# Polar and aromatic complementarity in a nanobody against a DUF4258 protein

The DUF4258 domain-containing protein from Methanolobus presents a chemically mixed site, with helical arginines and a histidine, aromatic and aliphatic strand residues, and loops bearing both charges. Covering such a surface displaces water from polar groups, so a binder must supply new partners for them while also fitting the nonpolar patches. All structures and outcomes here come from computation, and no affinity has been measured.

Target sequence: MGKSDLKHIQDMIIQDKFIVSDHARTRMFQRNVTTDELIKAVNNSSIIEEYPDDRPCPSVLLLGFVNNEAFHVVVADCTDHARIITVYYPAKDKWIENKIRVDDK

Starting nanobody: EVKLVESGGGLVQPGGSLRLSCAASGSISIFLNIGWYRQTPGKQRDLVADIPNGVNTDYGDSVKGRFTISRDNTKNTVYLQMNSLKPEDTAVYYCYGLKRNGNRYWGQGTQVTVSS

Co-folded model of the target and the binder:
Amino acid sequence: MGKSDLKHIQDMIIQDKFIVSDHARTRMFQRNVTTDELIKAVNNSSIIEEYPDDRPCPSVLLLGFVNNEAFHVVVADCTDHARIITVYYPAKDKWIENKIRVDDK
Amino acid sequence: EVKLVESGGGLVQPGGSLRLSCAASGSISIFLNIGWYRQTPGKQRDLVADIPNGVNTDYGDSVKGRFTISRDNTKNTVYLQMNSLKPEDTAVYYCYGLKRNGNRYWGQGTQVTVSS
């Protein structure tokens, strides 16, 4: 079930049916992550969290890789396009194995 | 609509410290990212620090090791602890929040001046 949702997101991104938010574009620029690297990261990713109550579109957290470094992408699934909301490299003290949140204190 | 209000700015000598606060009028959990940018006249806003996706942390290269971001969900407040301040840190500091719809929300800013 989650893998079919991932496939749909990946298909939209391959078909250039996606928008990178101004915020995500700024963060990619600051970290020297190209659009091609983002596309590759999504194409070889897994869903590690789901946010079905996000509005206007539900979203997911993807774990992918940029230059062999774990990379997190928050992407909204708007059915006819995807929206890249934010991106970041998971901090080792905040994520177990780059995928499980450490409790917030 | 949730409002963000910065406080804690001021004048400080080089090498000194300040702690900025950003109080939200509602729950800060509505923000996917929350944190701080800064701006000097004639320049673009630069990332200082934020908390992406509620738990991660990210810092601008020029402040890493000197500044620490944290949050207190019970007080709906985000803090920026600024140590070893330099004249180059002089700027207006803006709290910001990114909602999951992709919209960014900004506070009004607080001035930090680092000067002898």

Residues are numbered sequentially along each chain, without an antibody numbering scheme. Mutations always belong to the binder, and each design modifies the incumbent, the best design so far.

## The acidic and amide contacts of the starting loops

Design 1 combines D58N, Y96W, R100T and N101T, and its predicted affinity stands far below that of the starting nanobody. Originally, binder D58 forms salt bridges with target R27 and R31, binder R100 pairs with target D54, and binder Y96 rests against target H23, while binder N101 is peripheral. The variant has no reliable modelled pose. Neutralizing paired charges is a plausible cause, although the mutations cannot be separated.

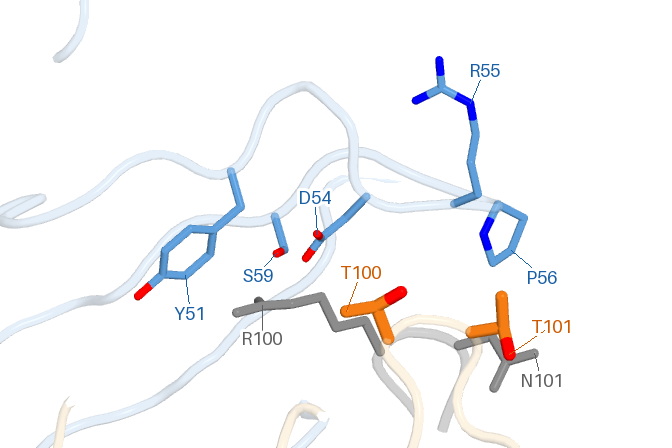
R100T and N101T, laid onto the earlier pose near target Y51, D54, R55 and P56, with old side chains gray, new ones orange and target residues blue. In every panel, a dashed line is a polar contact in that particular model; the text goes by what most predictions agree on, which may be fewer bonds.

Design 2, bearing N53W and N56I, is expected to stick to the target much less well than the incumbent. In CDR2, N53 hydrogen-bonds to target Y51, Y88 and R101, and N56 to target W95 and the backbone of Y89 and A91. Isoleucine has no polar side-chain group, and tryptophan is much larger than an amide. The complex cannot be modelled with confidence, perhaps because this network is disrupted.

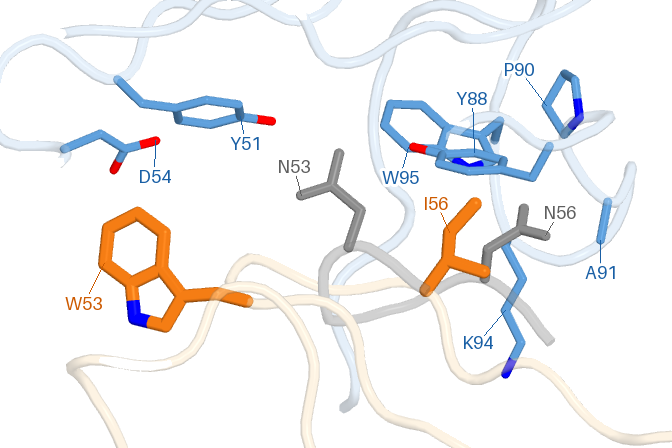
N56I and N53W beside target Y51, Y88, P90 and W95.

In design 3, L32F, G54R, D58F and L98W together are predicted to reduce affinity sharply. Binder L32 normally lies against target V74, I85 and T86, binder L98 against target H23, and binder G54 just beside target R101. Every replacement is bulkier, and F58 also gives up the charge facing the target's arginines. With no dependable pose, crowding and lost charge pairing both remain possible explanations.

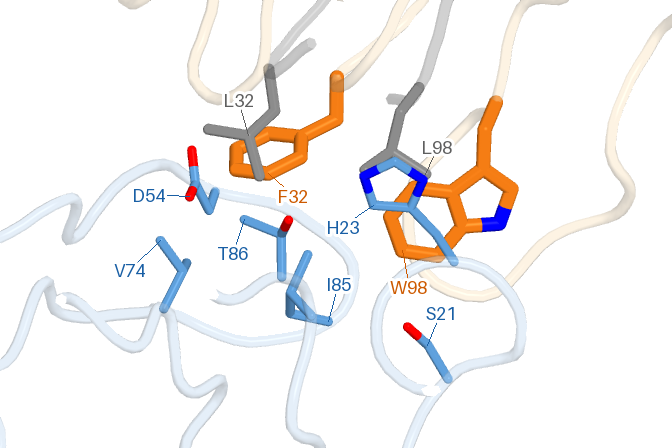
L32F and L98W with target H23, V74, I85 and T86.

## CDR1 and CDR2 along the strands and the W95 loop

Design 4 introduces P52V, and its predicted affinity stands above that of the incumbent. Valine contacts target Y88 just as proline does, while binder L32 loses its contact with target V74. These contacts do not explain the gain, though releasing proline's backbone constraint may let CDR2 settle more favorably. V52 is carried forward.

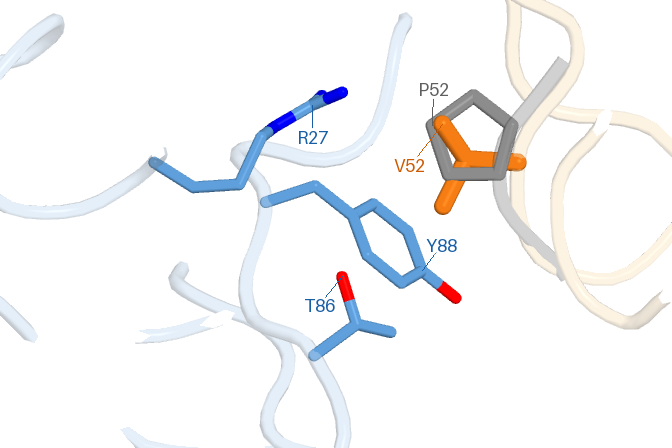
P52V near target R27, T86 and Y88.

Design 5, with N33S, I34M, V55G and N103D, is computed to bind far more weakly than the incumbent. Binder N33 hydrogen-bonds to target H23 and T86, and binder V55 nestles against target K94, W95 and R101, whereas binder I34 and N103 make no persistent contact. No convincing pose emerges. Shortening side chains 33 and 55 is the likelier cause, but neither change is isolated.

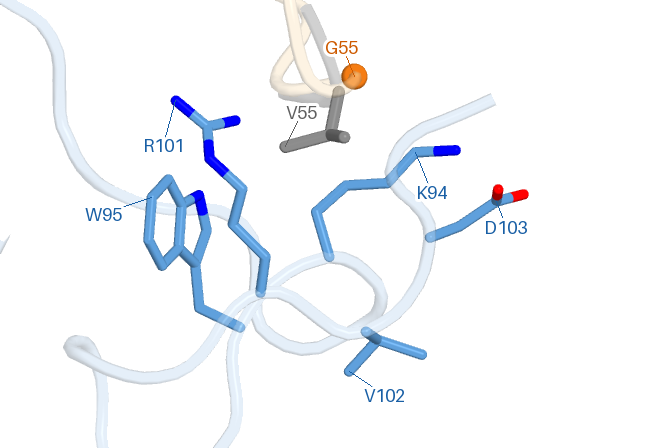
V55G beside target K94, W95 and R101.

The L32R and V55N pair in design 6 is predicted to enhance affinity. Binder L32 by now contacts only target T86, whereas arginine lies along target Y51 and V74, forms a salt bridge with D54 and hydrogen-bonds to S59. Binder N55 exchanges some of valine's nonpolar contact for hydrogen bonds to target R101 and the backbone of K94. Both replacements appear to reach polar partners that hydrocarbon side chains cannot engage. Their shares of the gain are unknown, and both enter the incumbent.

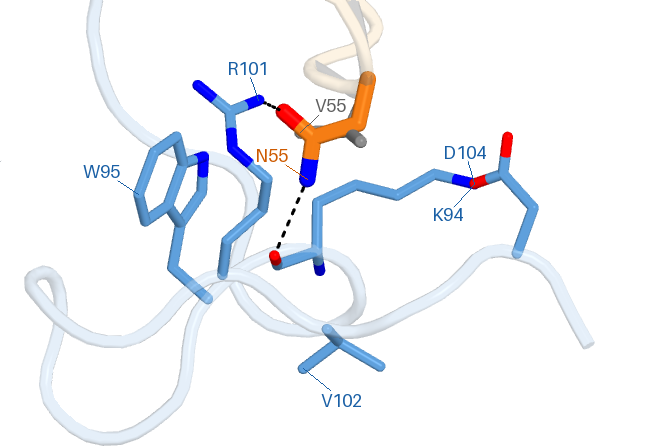
V55N with target K94, W95 and R101.

## The CDR3 edge and the CDR2 turn

With N101Q, design 7 has a predicted affinity below that of the incumbent. Binder N101 only skirts target R55, P56, R83 and I85. The longer glutamine settles against target R55 and P56 and hydrogen-bonds to the backbone of R55 and C57. The contacts offer no explanation for the decline, a reminder that added hydrogen bonds need not improve a design. N101 stays in the incumbent.

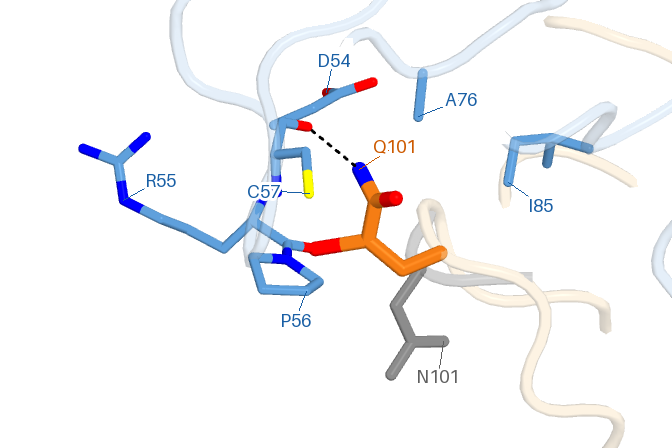
N101Q near target R55, P56 and C57.

Design 8 carries V52P, N55D, G102T and R104E, and is expected to hold the target far less well than the incumbent. It undoes the favorable valine beside target Y88 and reverses the charge of binder R104, next to target H23. It also enlarges the peripheral binder G102, and aspartate at 55 cannot donate a hydrogen bond to the backbone carbonyl of target K94. Any of these could contribute, and the model gives no trustworthy placement.

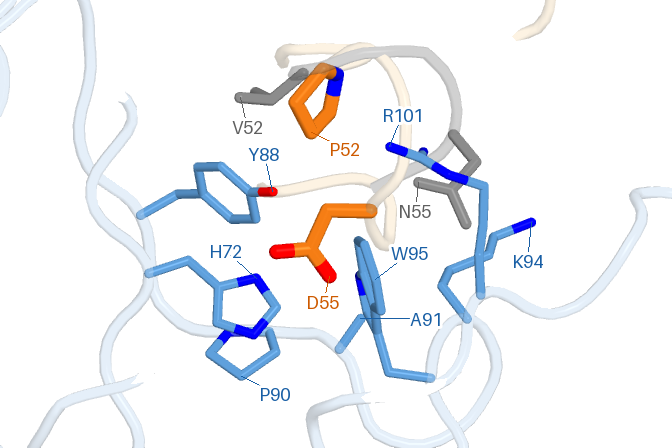
N55D and V52P, laid onto the earlier pose near target Y88, K94, W95 and R101.

## Around the H23 and R27 helix

Design 9 brings together I30R, N33D, T57P and N101Q, which are predicted to enhance affinity over the incumbent. Binder D33 retains asparagine's hydrogen bonds to target H23 and T86 and adds a salt bridge with R27. Binder P57 rests against target K94, which threonine only grazes. Binder position 30 remains without lasting contact, and Q101 is as marginal here as N101.

Elsewhere, binder Y37 and D50 gain contacts with target H23 and binder R32 with target T86, while binder D61 loses its salt bridge to target R31. The new carboxylate is an attractive explanation, but it is not tested alone. All four mutations are carried forward, including N101Q, which is unfavorable by itself in design 7.

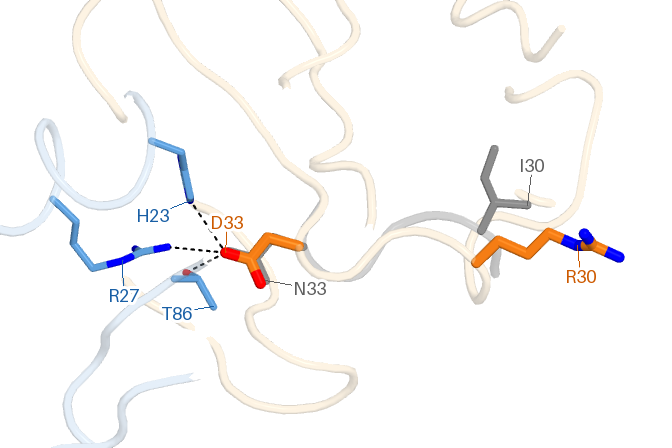
N33D and I30R, with target H23, R27 and T86.

Design 10 makes the single mutation D50S, and its computed affinity falls far below that of the incumbent. Binder D50 hydrogen-bonds to target H23 and pairs with R27, but the short, neutral serine scarcely reaches R27. Binder D33 also loses its salt bridge to that arginine, and binder Y37 parts from target H23. The return of the bridge from binder D61 to target R31 does not compensate. D50 therefore seems to organize its neighbors as well as supplying its own charge.

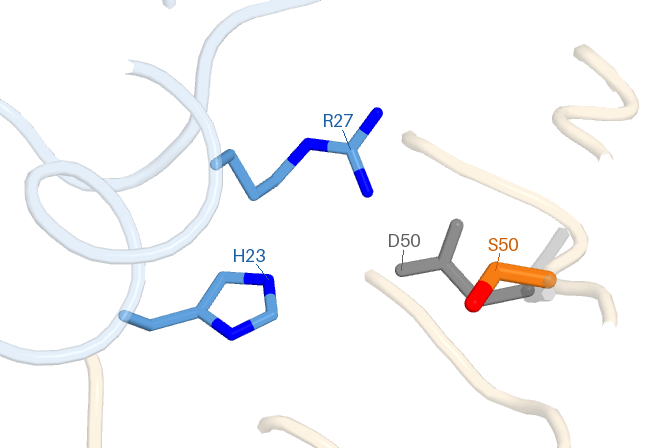
D50S facing target H23 and R27.

## The tyrosine patch and the charged flanks

Bearing N53H and R100L, design 11 is predicted to stick much more weakly than the incumbent. Binder H53 makes broader contact than asparagine, touching target Y51, L61, V74 and Y88, but forfeits the hydrogen bond to Y88. Binder L100 cannot maintain arginine's salt bridge with target D54 and only brushes that region. Binder R32 also loses contact with target Y51 and T86. The extra surface apparently fails to offset these losses, though the responsible mutation is unresolved.

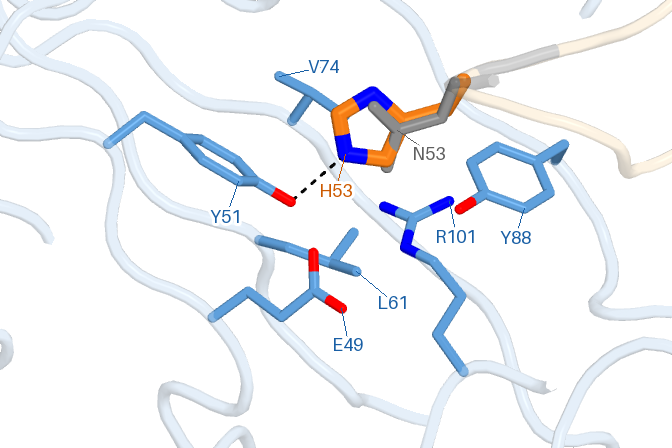
N53H among target Y51, L61, V74, Y88 and R101.

D58P, the sole mutation in design 12, is predicted to reduce affinity severely. Proline removes the carboxylate that pairs with target R27 and R31, and no credible complex is obtained. Designs 1 and 3 also lose this charge and fare similarly, which suggests that it matters, although proline may additionally distort the backbone.

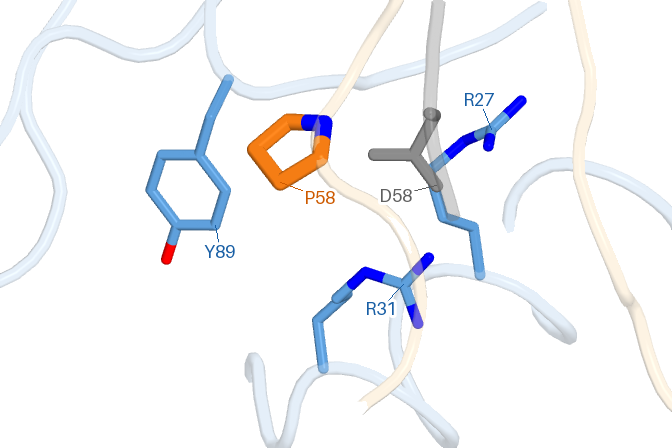
D58P, laid onto the earlier pose beside target R27 and R31.

## CDR1 and CDR3 across H23 and T86

Design 13 contains R32K, Y59F, L98S and R104K, and its predicted affinity lies far below the incumbent's. Binder F59 preserves tyrosine's backbone hydrogen bond to target R31, but K32, S98 and K104 make no sustained contact. The binder thus loses R32's hold on target Y51, D54, V74 and T86, L98's on H23 and I85, and R104's on H23 and D22, including a salt bridge to the latter. Binder D33 also loses its polar contacts. Lysine keeps the positive charge, so arginine's reach and flat guanidinium group may matter, though L98S confounds the comparison.

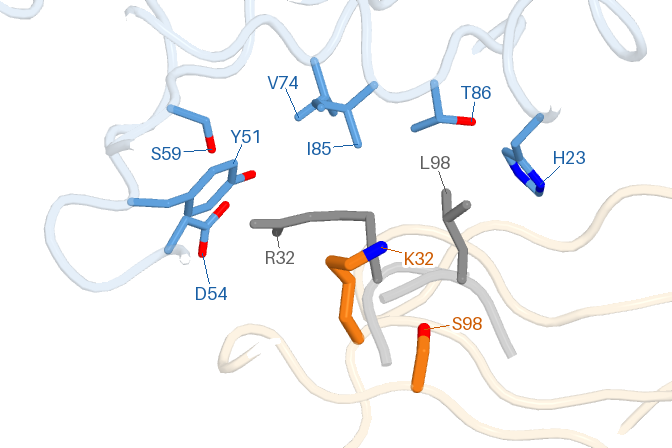
R32K and L98S with target H23, Y51, D54, V74, I85 and T86.

Design 14, with D33T and Y96F, is expected to bind much less well than the incumbent. Both new side chains still touch target H23, but neither hydrogen-bonds to it as binder D33 and Y96 do. Threonine also gives up the links to target R27 and T86. Covering the histidine while removing its polar partners is a likely cost of the pair.

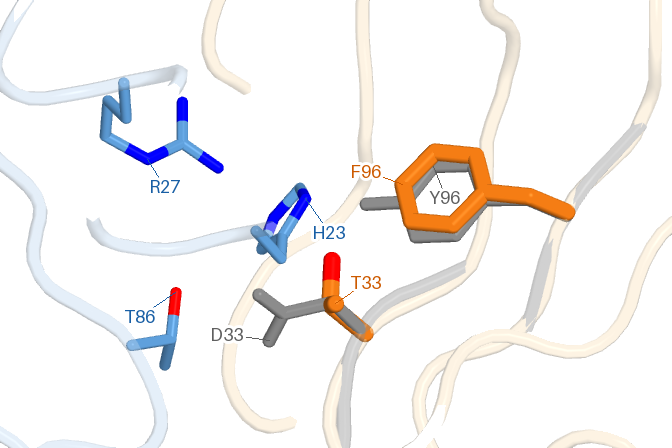
D33T and Y96F around target H23, R27 and T86.

Y96G and L98V, in design 15, are predicted to reduce affinity greatly. Glycine removes the ring and hydroxyl that engage target H23, and valine keeps leucine's contact with H23 but no longer reaches target I85. Binder Y37 loses target H23, and binder D33 loses its salt bridge to target R27, despite a new hydrogen bond from binder R104 to the histidine. The smaller side chains probably leave this region poorly supported.

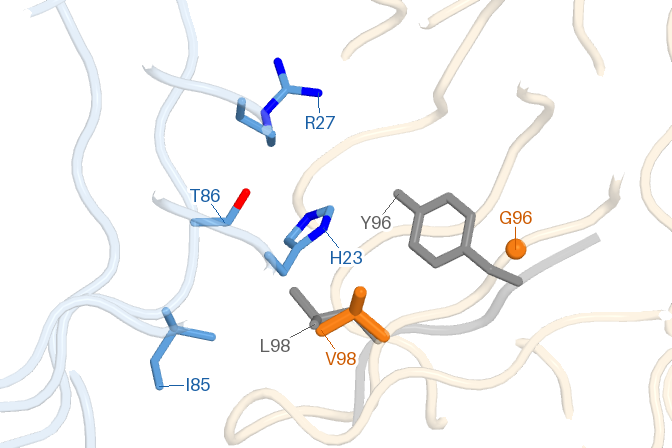
L98V and Y96G near target H23, R27, I85 and T86.

## The D54 and K94 loops

Design 16 pairs R32L with N55G, and its modelled affinity stands far below that of the incumbent. Binder L32 still contacts target V74 and T86, but lacks arginine's contact with Y51 and salt bridge with D54. Binder G55 loses asparagine's hydrogen bonds to target K94 and R101 and its contact with W95. The binder shifts on the target, and its D33 separates from target T86. This agrees with design 6, although again the positions change together.

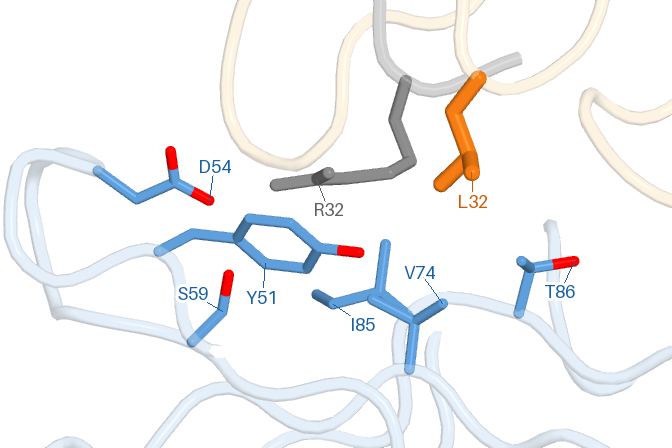
R32L beside target Y51, D54, V74 and T86.

Design 17, bearing R32T, D50Q, N55Q and Q101L, is predicted to stick far less well than the incumbent. The mutations remove the binder charges facing target D54 and R27, lengthen the amide beside target K94 and R101, and make a peripheral CDR3 residue nonpolar. The pose is too uncertain to interpret. Design 10 makes the loss of D50 a suspect, without clearing the other changes.

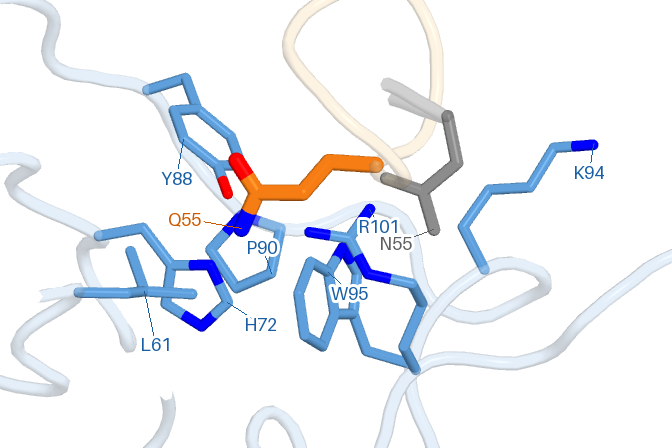
N55Q, laid onto the earlier pose near target K94, W95 and R101.

## What the target asks of a binder

Design 9 is the best overall, with a confidently modelled interface and a predicted affinity far above that of the starting nanobody. It carries I30R, L32R, N33D, P52V, V55N, T57P and N101Q.

Final sequence: EVKLVESGGGLVQPGGSLRLSCAASGSISRFRDIGWYRQTPGKQRDLVADIVNGNNPDYGDSVKGRFTISRDNTKNTVYLQMNSLKPEDTAVYYCYGLKRQGNRYWGQGTQVTVSS

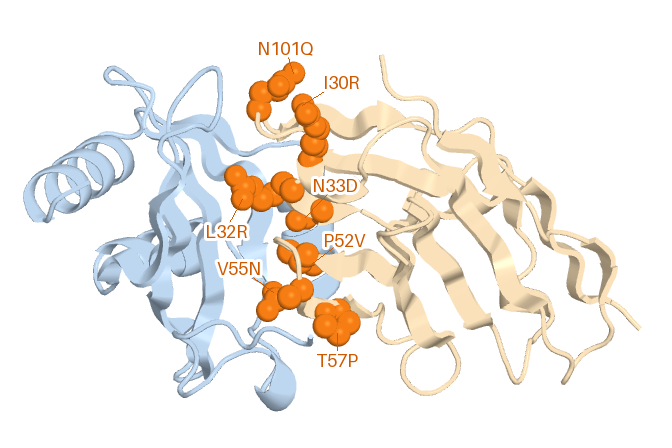
The whole final complex, with the target pale blue, the binder pale orange and side chains that differ from the start as orange spheres.

The predictions favor aspartates at binder positions 33, 50 and 58, facing the target helix that bears H23, R27 and R31, with single mutations supporting 50 and 58. Target H23 appears to want both cover and hydrogen bonds, with binder Y37 and Y96 supplying each and L98 adding nonpolar contact. Arginines suit binder positions 32 and 100, opposite target D54, and 104, opposite target D22.

Along target Y88 and the loop containing K94, W95 and R101, the models favor valine at binder position 52 and compact asparagines at 53, 55 and 56. Binder P57 fits beside target K94, but it has no demonstrated individual benefit, and neither do binder R30 and Q101.

The predictions argue against neutralizing paired charges, shrinking the side chains around target H23, or trading the CDR2 amides for bulkier groups. Much of this evidence comes from combined mutations, so it supports the overall pattern of matched charges and well-placed hydrogen bonds more firmly than any one residue.